Interviewer: The target is a bacterial acylphosphatase: MRRWEIDVQGKVQGVLFRASARDVAKKLGLKGYAMNCGDGTVHISVEGPEEQLDQFLQWCHQGPPAAVVTAVDHKISEPVGYQEFFIKR

The starting binder is a nanobody, numbered sequentially along its chain: QVQLQESGGGLVQAGGSLRLSCAASGSNFRILGMDWDRQAPGKQRELVATITAGGDTDYADSVKGRFTISRDNAKNTVYLQMNSLKPEDTAVYYCNALIMLENGQLEDYWGQGTQVTVSS

A model of the two together, with the target as the first chain:
Amino acid sequence: MRRWEIDVQGKVQGVLFRASARDVAKKLGLKGYAMNCGDGTVHISVEGPEEQLDQFLQWCHQGPPAAVVTAVDHKISEPVGYQEFFIKR
Amino acid sequence: QVQLQESGGGLVQAGGSLRLSCAASGSNFRILGMDWDRQAPGKQRELVATITAGGDTDYADSVKGRFTISRDNAKNTVYLQMNSLKPEDTAVYYCNALIMLENGQLEDYWGQGTQVTVSS
């Protein structure tokens, strides 16, 4: 059980990135949130088993069809105990 | 290339049972997680059941205790066992899968849907 803080850069807002991330995270059994940031990036806090976190990170490099992902960065943090994956405003 | 095909729908009397199948076909893929959704006429599509990559399951409140999602990885097939069916379960049922392709890409696939009709 780990928590990853992920920052996604590119054409990633207004392209269903957060909704798609929620759907992918749910199927992977991951919890957390996805948020649009003022600088045009998407920030994702996500926790679960490392195998599924790796798969989720791979998806973040792809993004949904309308997205153009140029960079993905992450760092490891302590789990928080999220009970669901939600879109944070 | 992966394709999903639902089967097992049909007409059944209230109180009856059906087992839906969603079979994935193609070359060199892995199913990570799967949902069953349904859409009744004039209503929005709703999530019915989920089985995650880790094997955890979750259900809509309206079907808890009556429906069971399961998977057979050897057959690349996910099932929805529907017991104690009610007329309000009448809908087109869709499977939706997150699939990892041979190149490591993750793709979202939908089946065509299968009609379930529950008569009173």

How does it sit?

Designer: It covers a mostly helical patch around target K27, which forms salt bridges with binder D35 and D108 and hydrogen bonds with binder N96 and the backbone of A53. Binder L32 and L98 pack against target L28, while CDR3 reaches target W59 and Q62. Every structure here, and every gain, loss or tie, is computed rather than measured.

Interviewer: My colleague thinks the binder's L98F mutant binds more poorly than the starting design. Is that true?

Designer: Yes, it is predicted to bind far more poorly. In CDR3, L98 nestles against target V24, K27 and L28. With phenylalanine, no reliable binding pose emerges. The ring is still hydrophobic, but probably too bulky or rigid for that space.

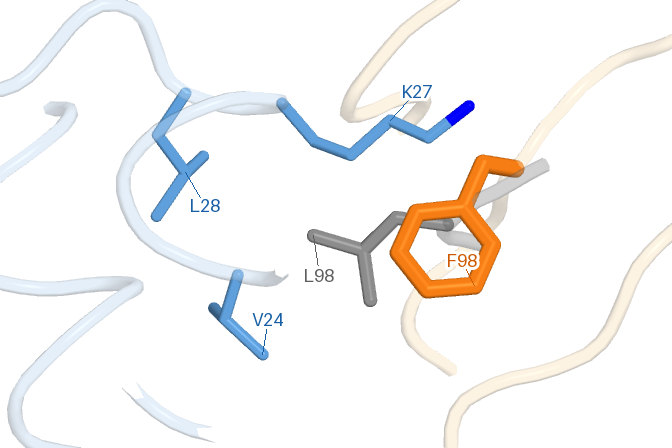
L98F beside target V24, K27 and L28, with the old side chain gray, the new one orange and target residues blue. In every panel, a dashed line is a polar contact in that particular model; a bond that most other predictions lack is treated as absent in the text.

Interviewer: Does D35E/T52F improve binding?

Designer: No, the prediction is a large regression. Binder D35 in CDR1 pairs with target K27, and T52 in CDR2 rests on target G29. The mutant has no dependable pose. Glutamate keeps the charge but may overreach, and phenylalanine may crowd the target's loop; either could be responsible.

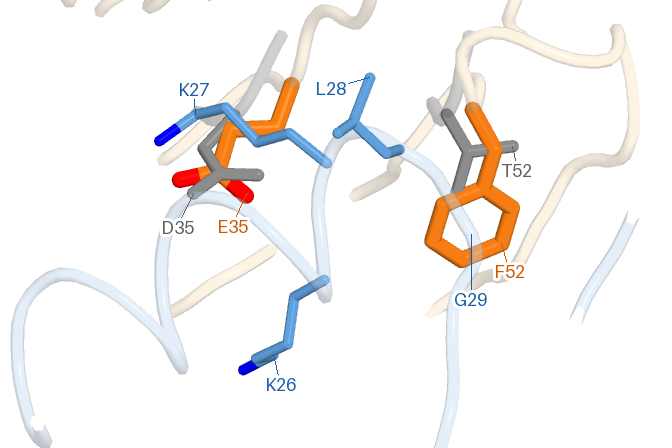
D35E/T52F near target K26, K27, L28 and G29.

Interviewer: Should D35H/T50S go into affinity maturation?

Designer: No, it seems to undermine predicted binding severely, and its placement is uncertain. Histidine removes a negative partner for target K27, while binder T50 in CDR2 only grazes target K26. I suspect the lost charge, though the two changes aren't separated.

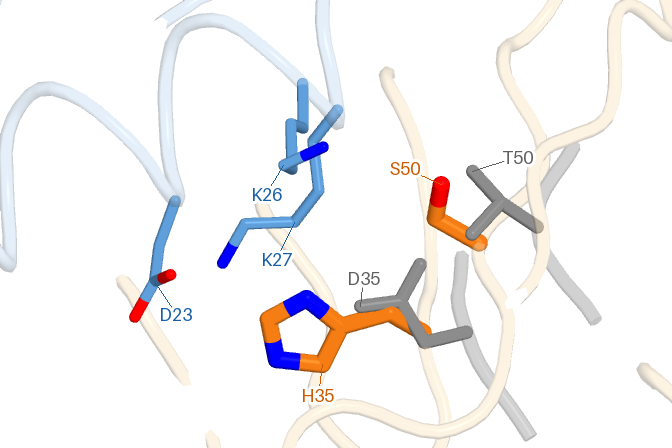
D35H/T50S near target D23, K26 and K27.

Interviewer: Is my colleague right that G33Q/T52S binds more weakly than the incumbent?

Designer: Yes, far more weakly in the prediction. Binder G33 in CDR1 lies just within reach of target K27, so glutamine may have no room. Serine removes a methyl from T52, which sits against target G29. Without a trustworthy pose, both explanations remain guesses.

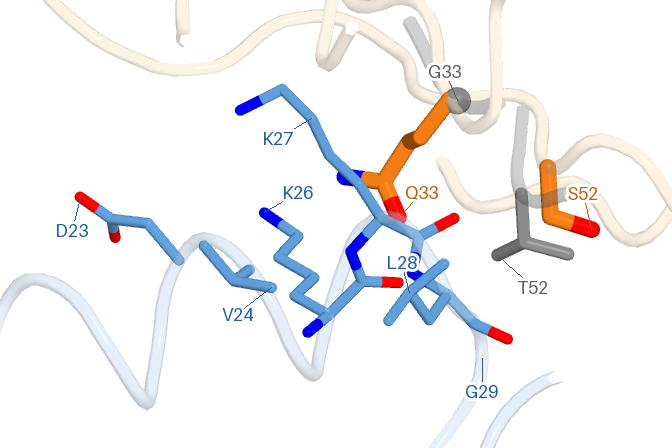
G33Q/T52S laid onto the earlier design's pose, near target K27, L28 and G29.

Interviewer: Is A53Y an improvement?

Designer: No, it is a large computed setback. Binder A53 in CDR2 packs against target L28 and Q52, close enough for a hydrogen bond between its backbone and that of target K27. Tyrosine leaves no convincing pose, which suggests that this close approach needs a small side chain.

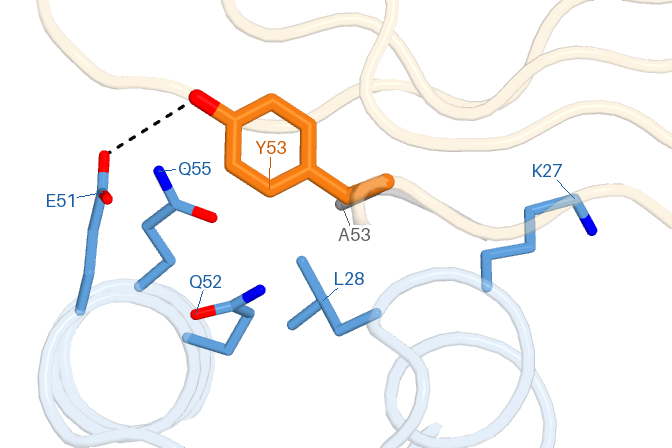
A53Y near target K27, L28 and Q52.

Interviewer: Would you take R30H/T50K into maturation?

Designer: No, predicted binding falls sharply and the mutant finds no clear seat. Binder R30 in CDR1 only brushes target E51 and Q55, and T50 brushes target K26. Placing lysine near another lysine could cause repulsion, but such faint contacts don't establish the cause.

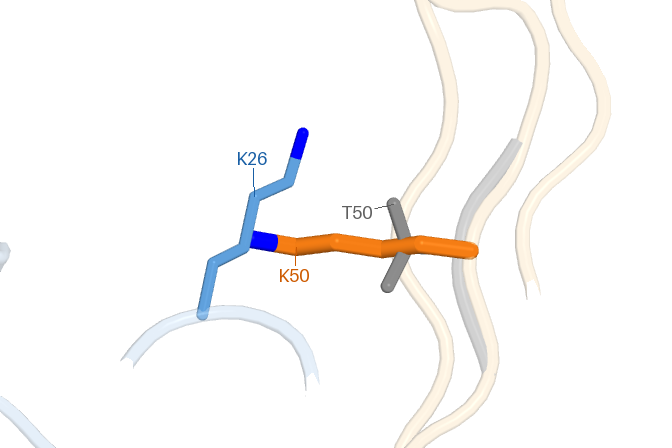
T50K laid onto the earlier design's pose, beside target K26.

Interviewer: My colleague expects Q105R/L106I to bind more poorly than the incumbent. What is your opinion?

Designer: It is predicted to bind more strongly, and becomes the incumbent. In CDR3, L106 packs on target W59 and makes a backbone hydrogen bond to target Q62. Isoleucine keeps both and adds packing on target Q55 and Q58. Binder Q105 rests on target Q62, whereas arginine only skims Q58 and Q62. Isoleucine's branching may suit this helix face, although the gain belongs to the pair.

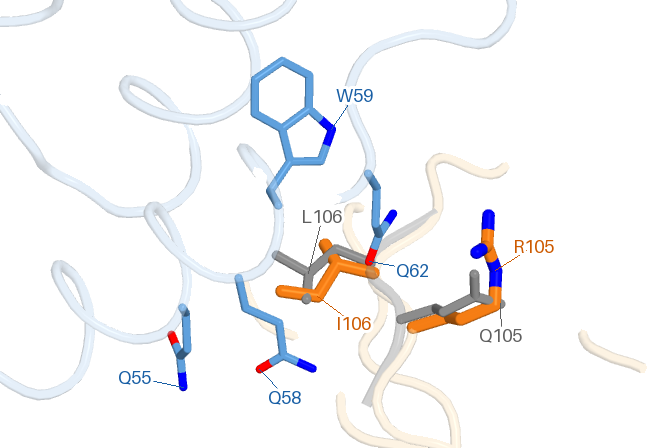
Q105R/L106I near target Q55, Q58, W59 and Q62.

Interviewer: Does R30Y/R105S improve on that?

Designer: No, modelled binding gets worse. In the incumbent, binder R30 now forms a salt bridge with target E51. Tyrosine makes no lasting contact, and binder L32 loses its packing on target Q55. Serine at 105 skims the same glutamines as arginine, so the missing salt bridge is the likelier cause.

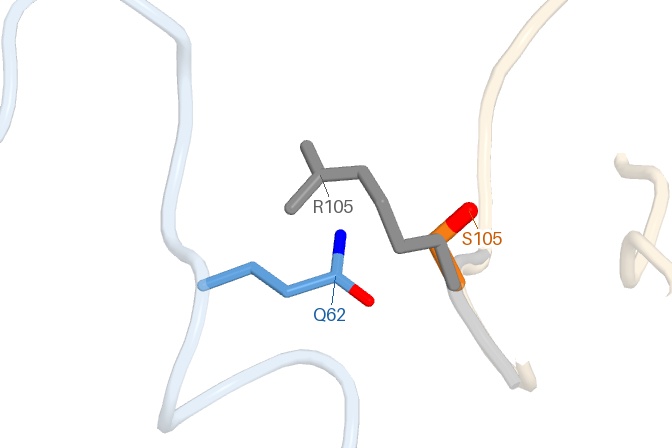
R105S beside target Q62.

Interviewer: Should R30K/G54T go into maturation?

Designer: Yes, it seems to boost predicted binding, so it becomes the incumbent. Lysine preserves the salt bridge with target E51. Binder G54 in CDR2 has no consistent contact, while threonine packs against target P49 and Q52. That added surface may outweigh binder L32 and M100 losing their packing on target Q55, though neither mutation is tested alone.

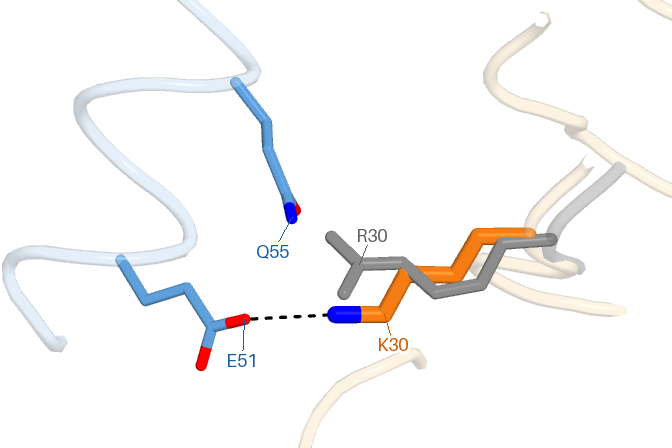
R30K near target E51 and Q55.

Interviewer: Is G33Q/A53L a poorer binder than the incumbent, as my colleague thinks?

Designer: Yes, much poorer by prediction, with no credible pose. Both mutations enlarge small binder residues beside target K27. Leucine may disrupt A53's backbone bond and its fit against target L28 and Q52. Crowding would also fit the earlier mutants at both positions.

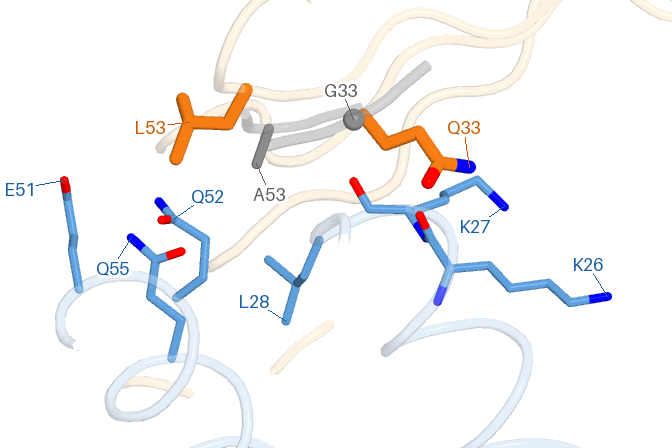
G33Q/A53L laid onto the earlier design's pose, near target K27, L28 and Q52.

Interviewer: Does D108I represent an improvement?

Designer: Yes, a predicted improvement, and it is carried forward. This CDR3 position trades a salt bridge with target K27 for packing against target D23. Binder L32 regains target Q55, although binder D35 now lies near the like-charged D23. Exposed salt bridges can be worth little, and K27 still has binder D35 and N96. I infer that packing beside an acidic residue is more useful here than another negative charge.

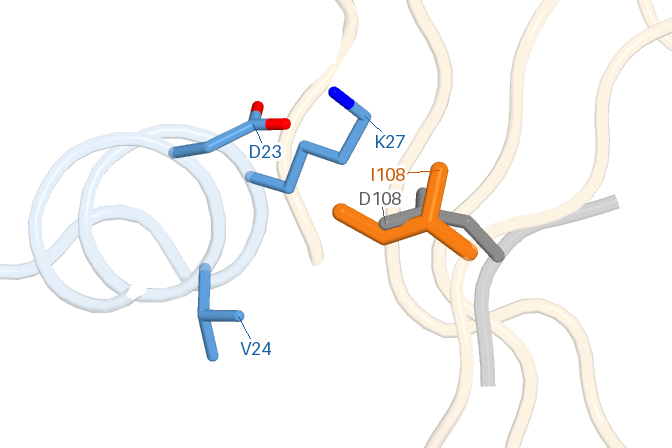
D108I near target D23, V24 and K27.

Interviewer: Does N96R/L98E belong in the maturation round?

Designer: No, it is expected to weaken binding greatly, and no reliable pose remains. In CDR3, N96 hydrogen-bonds to target K27, which arginine could repel. Glutamate puts a charge where L98 meets the hydrophobic target V24 and L28. Either mismatch might be enough.

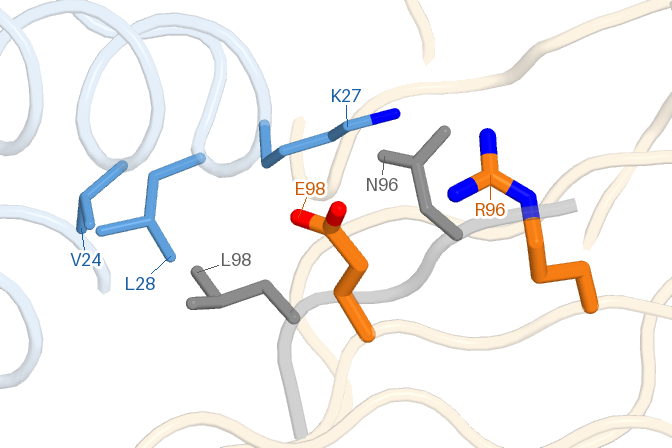
N96R/L98E near target V24, K27 and L28.

Interviewer: My colleague thinks N103S weakens binding relative to the incumbent. Do you agree?

Designer: No, computed binding is comparable. Neither asparagine nor serine at this CDR3 position stays in contact with the target, which probably explains the tie. The incumbent keeps N103.

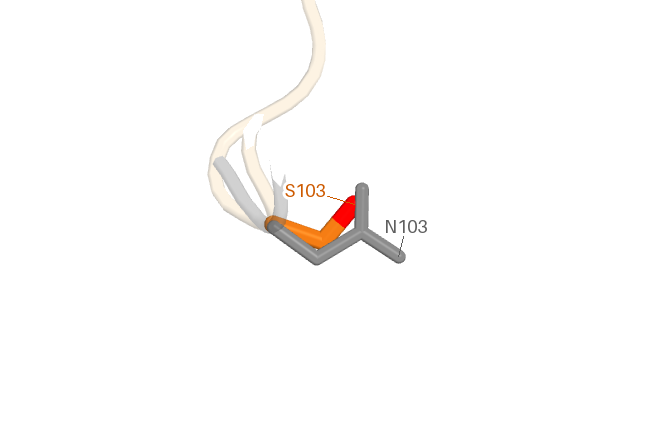
N103S, with no target residue close enough to be drawn.

Interviewer: Is T52Y/A97W a step forward?

Designer: No, it is a large predicted step back. Tyrosine extends the contact of binder position 52 from target G29 to K27 and L28. Tryptophan in CDR3 only grazes target K27, as alanine does. Binder N96 gains packing on K27 and D35 escapes target D23, but binder A53 loses its backbone bond to K27 and its packing on L28. The added bulk seems to displace a close fit that matters more than the new contacts.

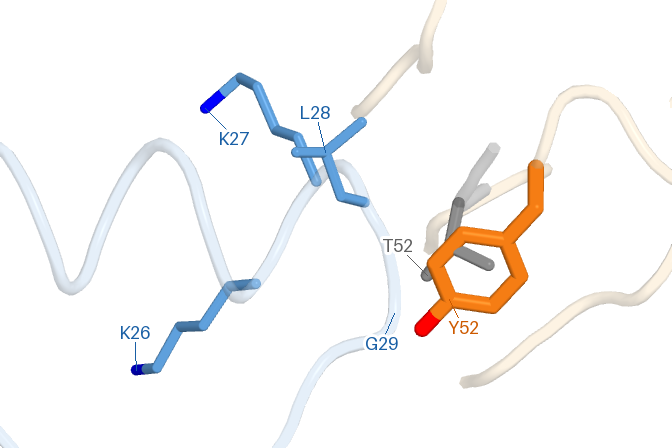
T52Y near target K26, K27, L28 and G29.

Interviewer: Should D35S/N96R go into maturation?

Designer: No, modelled binding drops steeply and the pose becomes uncertain. Serine would ease the like-charge encounter with target D23, but it gives up the remaining salt bridge to target K27. Arginine also replaces that lysine's hydrogen-bond partner with a positive charge. Together they probably leave K27 poorly accommodated.

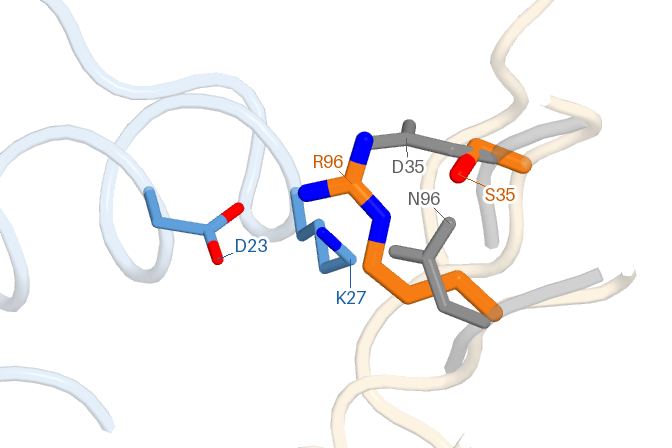
D35S/N96R laid onto the earlier design's pose, near target D23 and K27.

Interviewer: Would my colleague be right that K30N/D35F binds more poorly than the incumbent?

Designer: Yes, it is predicted to be far weaker. Asparagine loses the salt bridge to target E51 and has no persistent contact. Phenylalanine packs on target K26 and K27 and removes the repulsion with D23, but cannot pair with K27's charge. The packing apparently fails to repay two lost salt bridges.

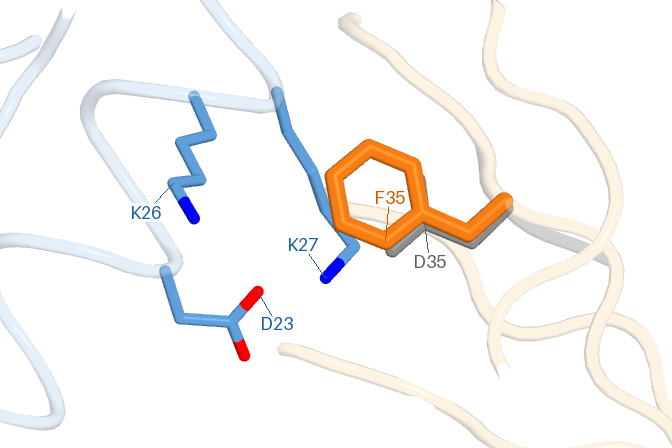
D35F near target D23, K26 and K27.

Interviewer: Does K30Y/A53Y improve binding?

Designer: No, it is a large computed regression. Tyrosine at binder position 30 loses target E51. At 53 it loses the backbone bond and close packing, merely brushing target K27 and Q52. Binder L47 gains packing on target K26 and T52 shifts from target G29 to L28, while binder T54 and R105 lose their packing on target Q52 and Q62, respectively. The binder appears to be pushed out of its seat.

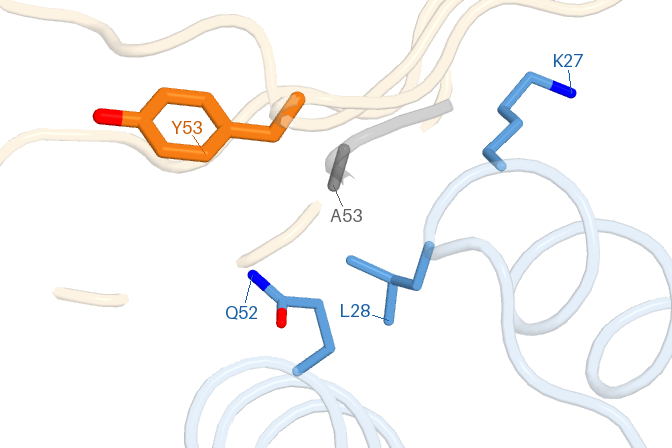
A53Y near target K27, L28 and Q52.

Interviewer: Which design is best overall?

Designer: The one carrying R30K/G54T/Q105R/L106I/D108I. It has a confidently modelled interface and is predicted to bind far better than the start.

Its sequence is: QVQLQESGGGLVQAGGSLRLSCAASGSNFKILGMDWDRQAPGKQRELVATITATGDTDYADSVKGRFTISRDNAKNTVYLQMNSLKPEDTAVYYCNALIMLENGRIEIYWGQGTQVTVSS

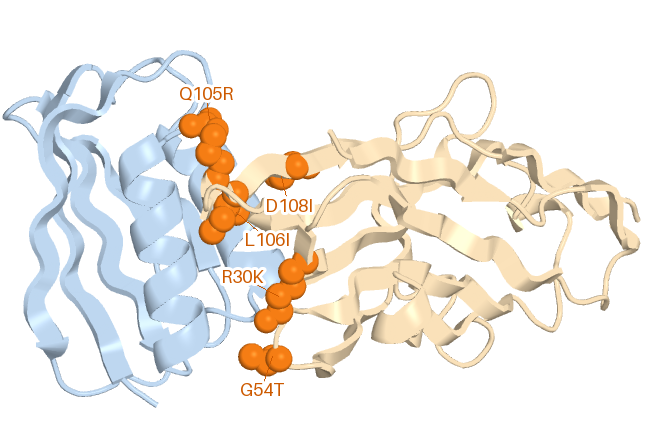
The final complex, with the target pale blue, the binder pale orange and the side chains that differ from the start as orange spheres.

Interviewer: What does this target want from a binder?

Designer: The predictions favor a snug, polar setting for target K27: aspartate at binder position 35, asparagine at 96, and a small alanine at 53 that lets the backbones bond. Beside these, they favor leucine at 98 against target V24 and L28, with L32 on target L28 and Q55 and T52 on target G29.

Farther out, they favor a positive side chain at binder position 30 for target E51, and compact, branched side chains for packing: threonine at 54 on target P49 and Q52, isoleucine at 106 on target Q55, Q58 and W59, and isoleucine at 108 on target D23. The backbones of binder G104 and I106 also bond to target Q58 and Q62, respectively.

Avoid aromatic bulk at binder positions 53 and 98. On the less direct evidence of paired mutations, also avoid enlarging 33 or 52, replacing D35, removing the charge at 30, or putting positive charge near target K26 and K27.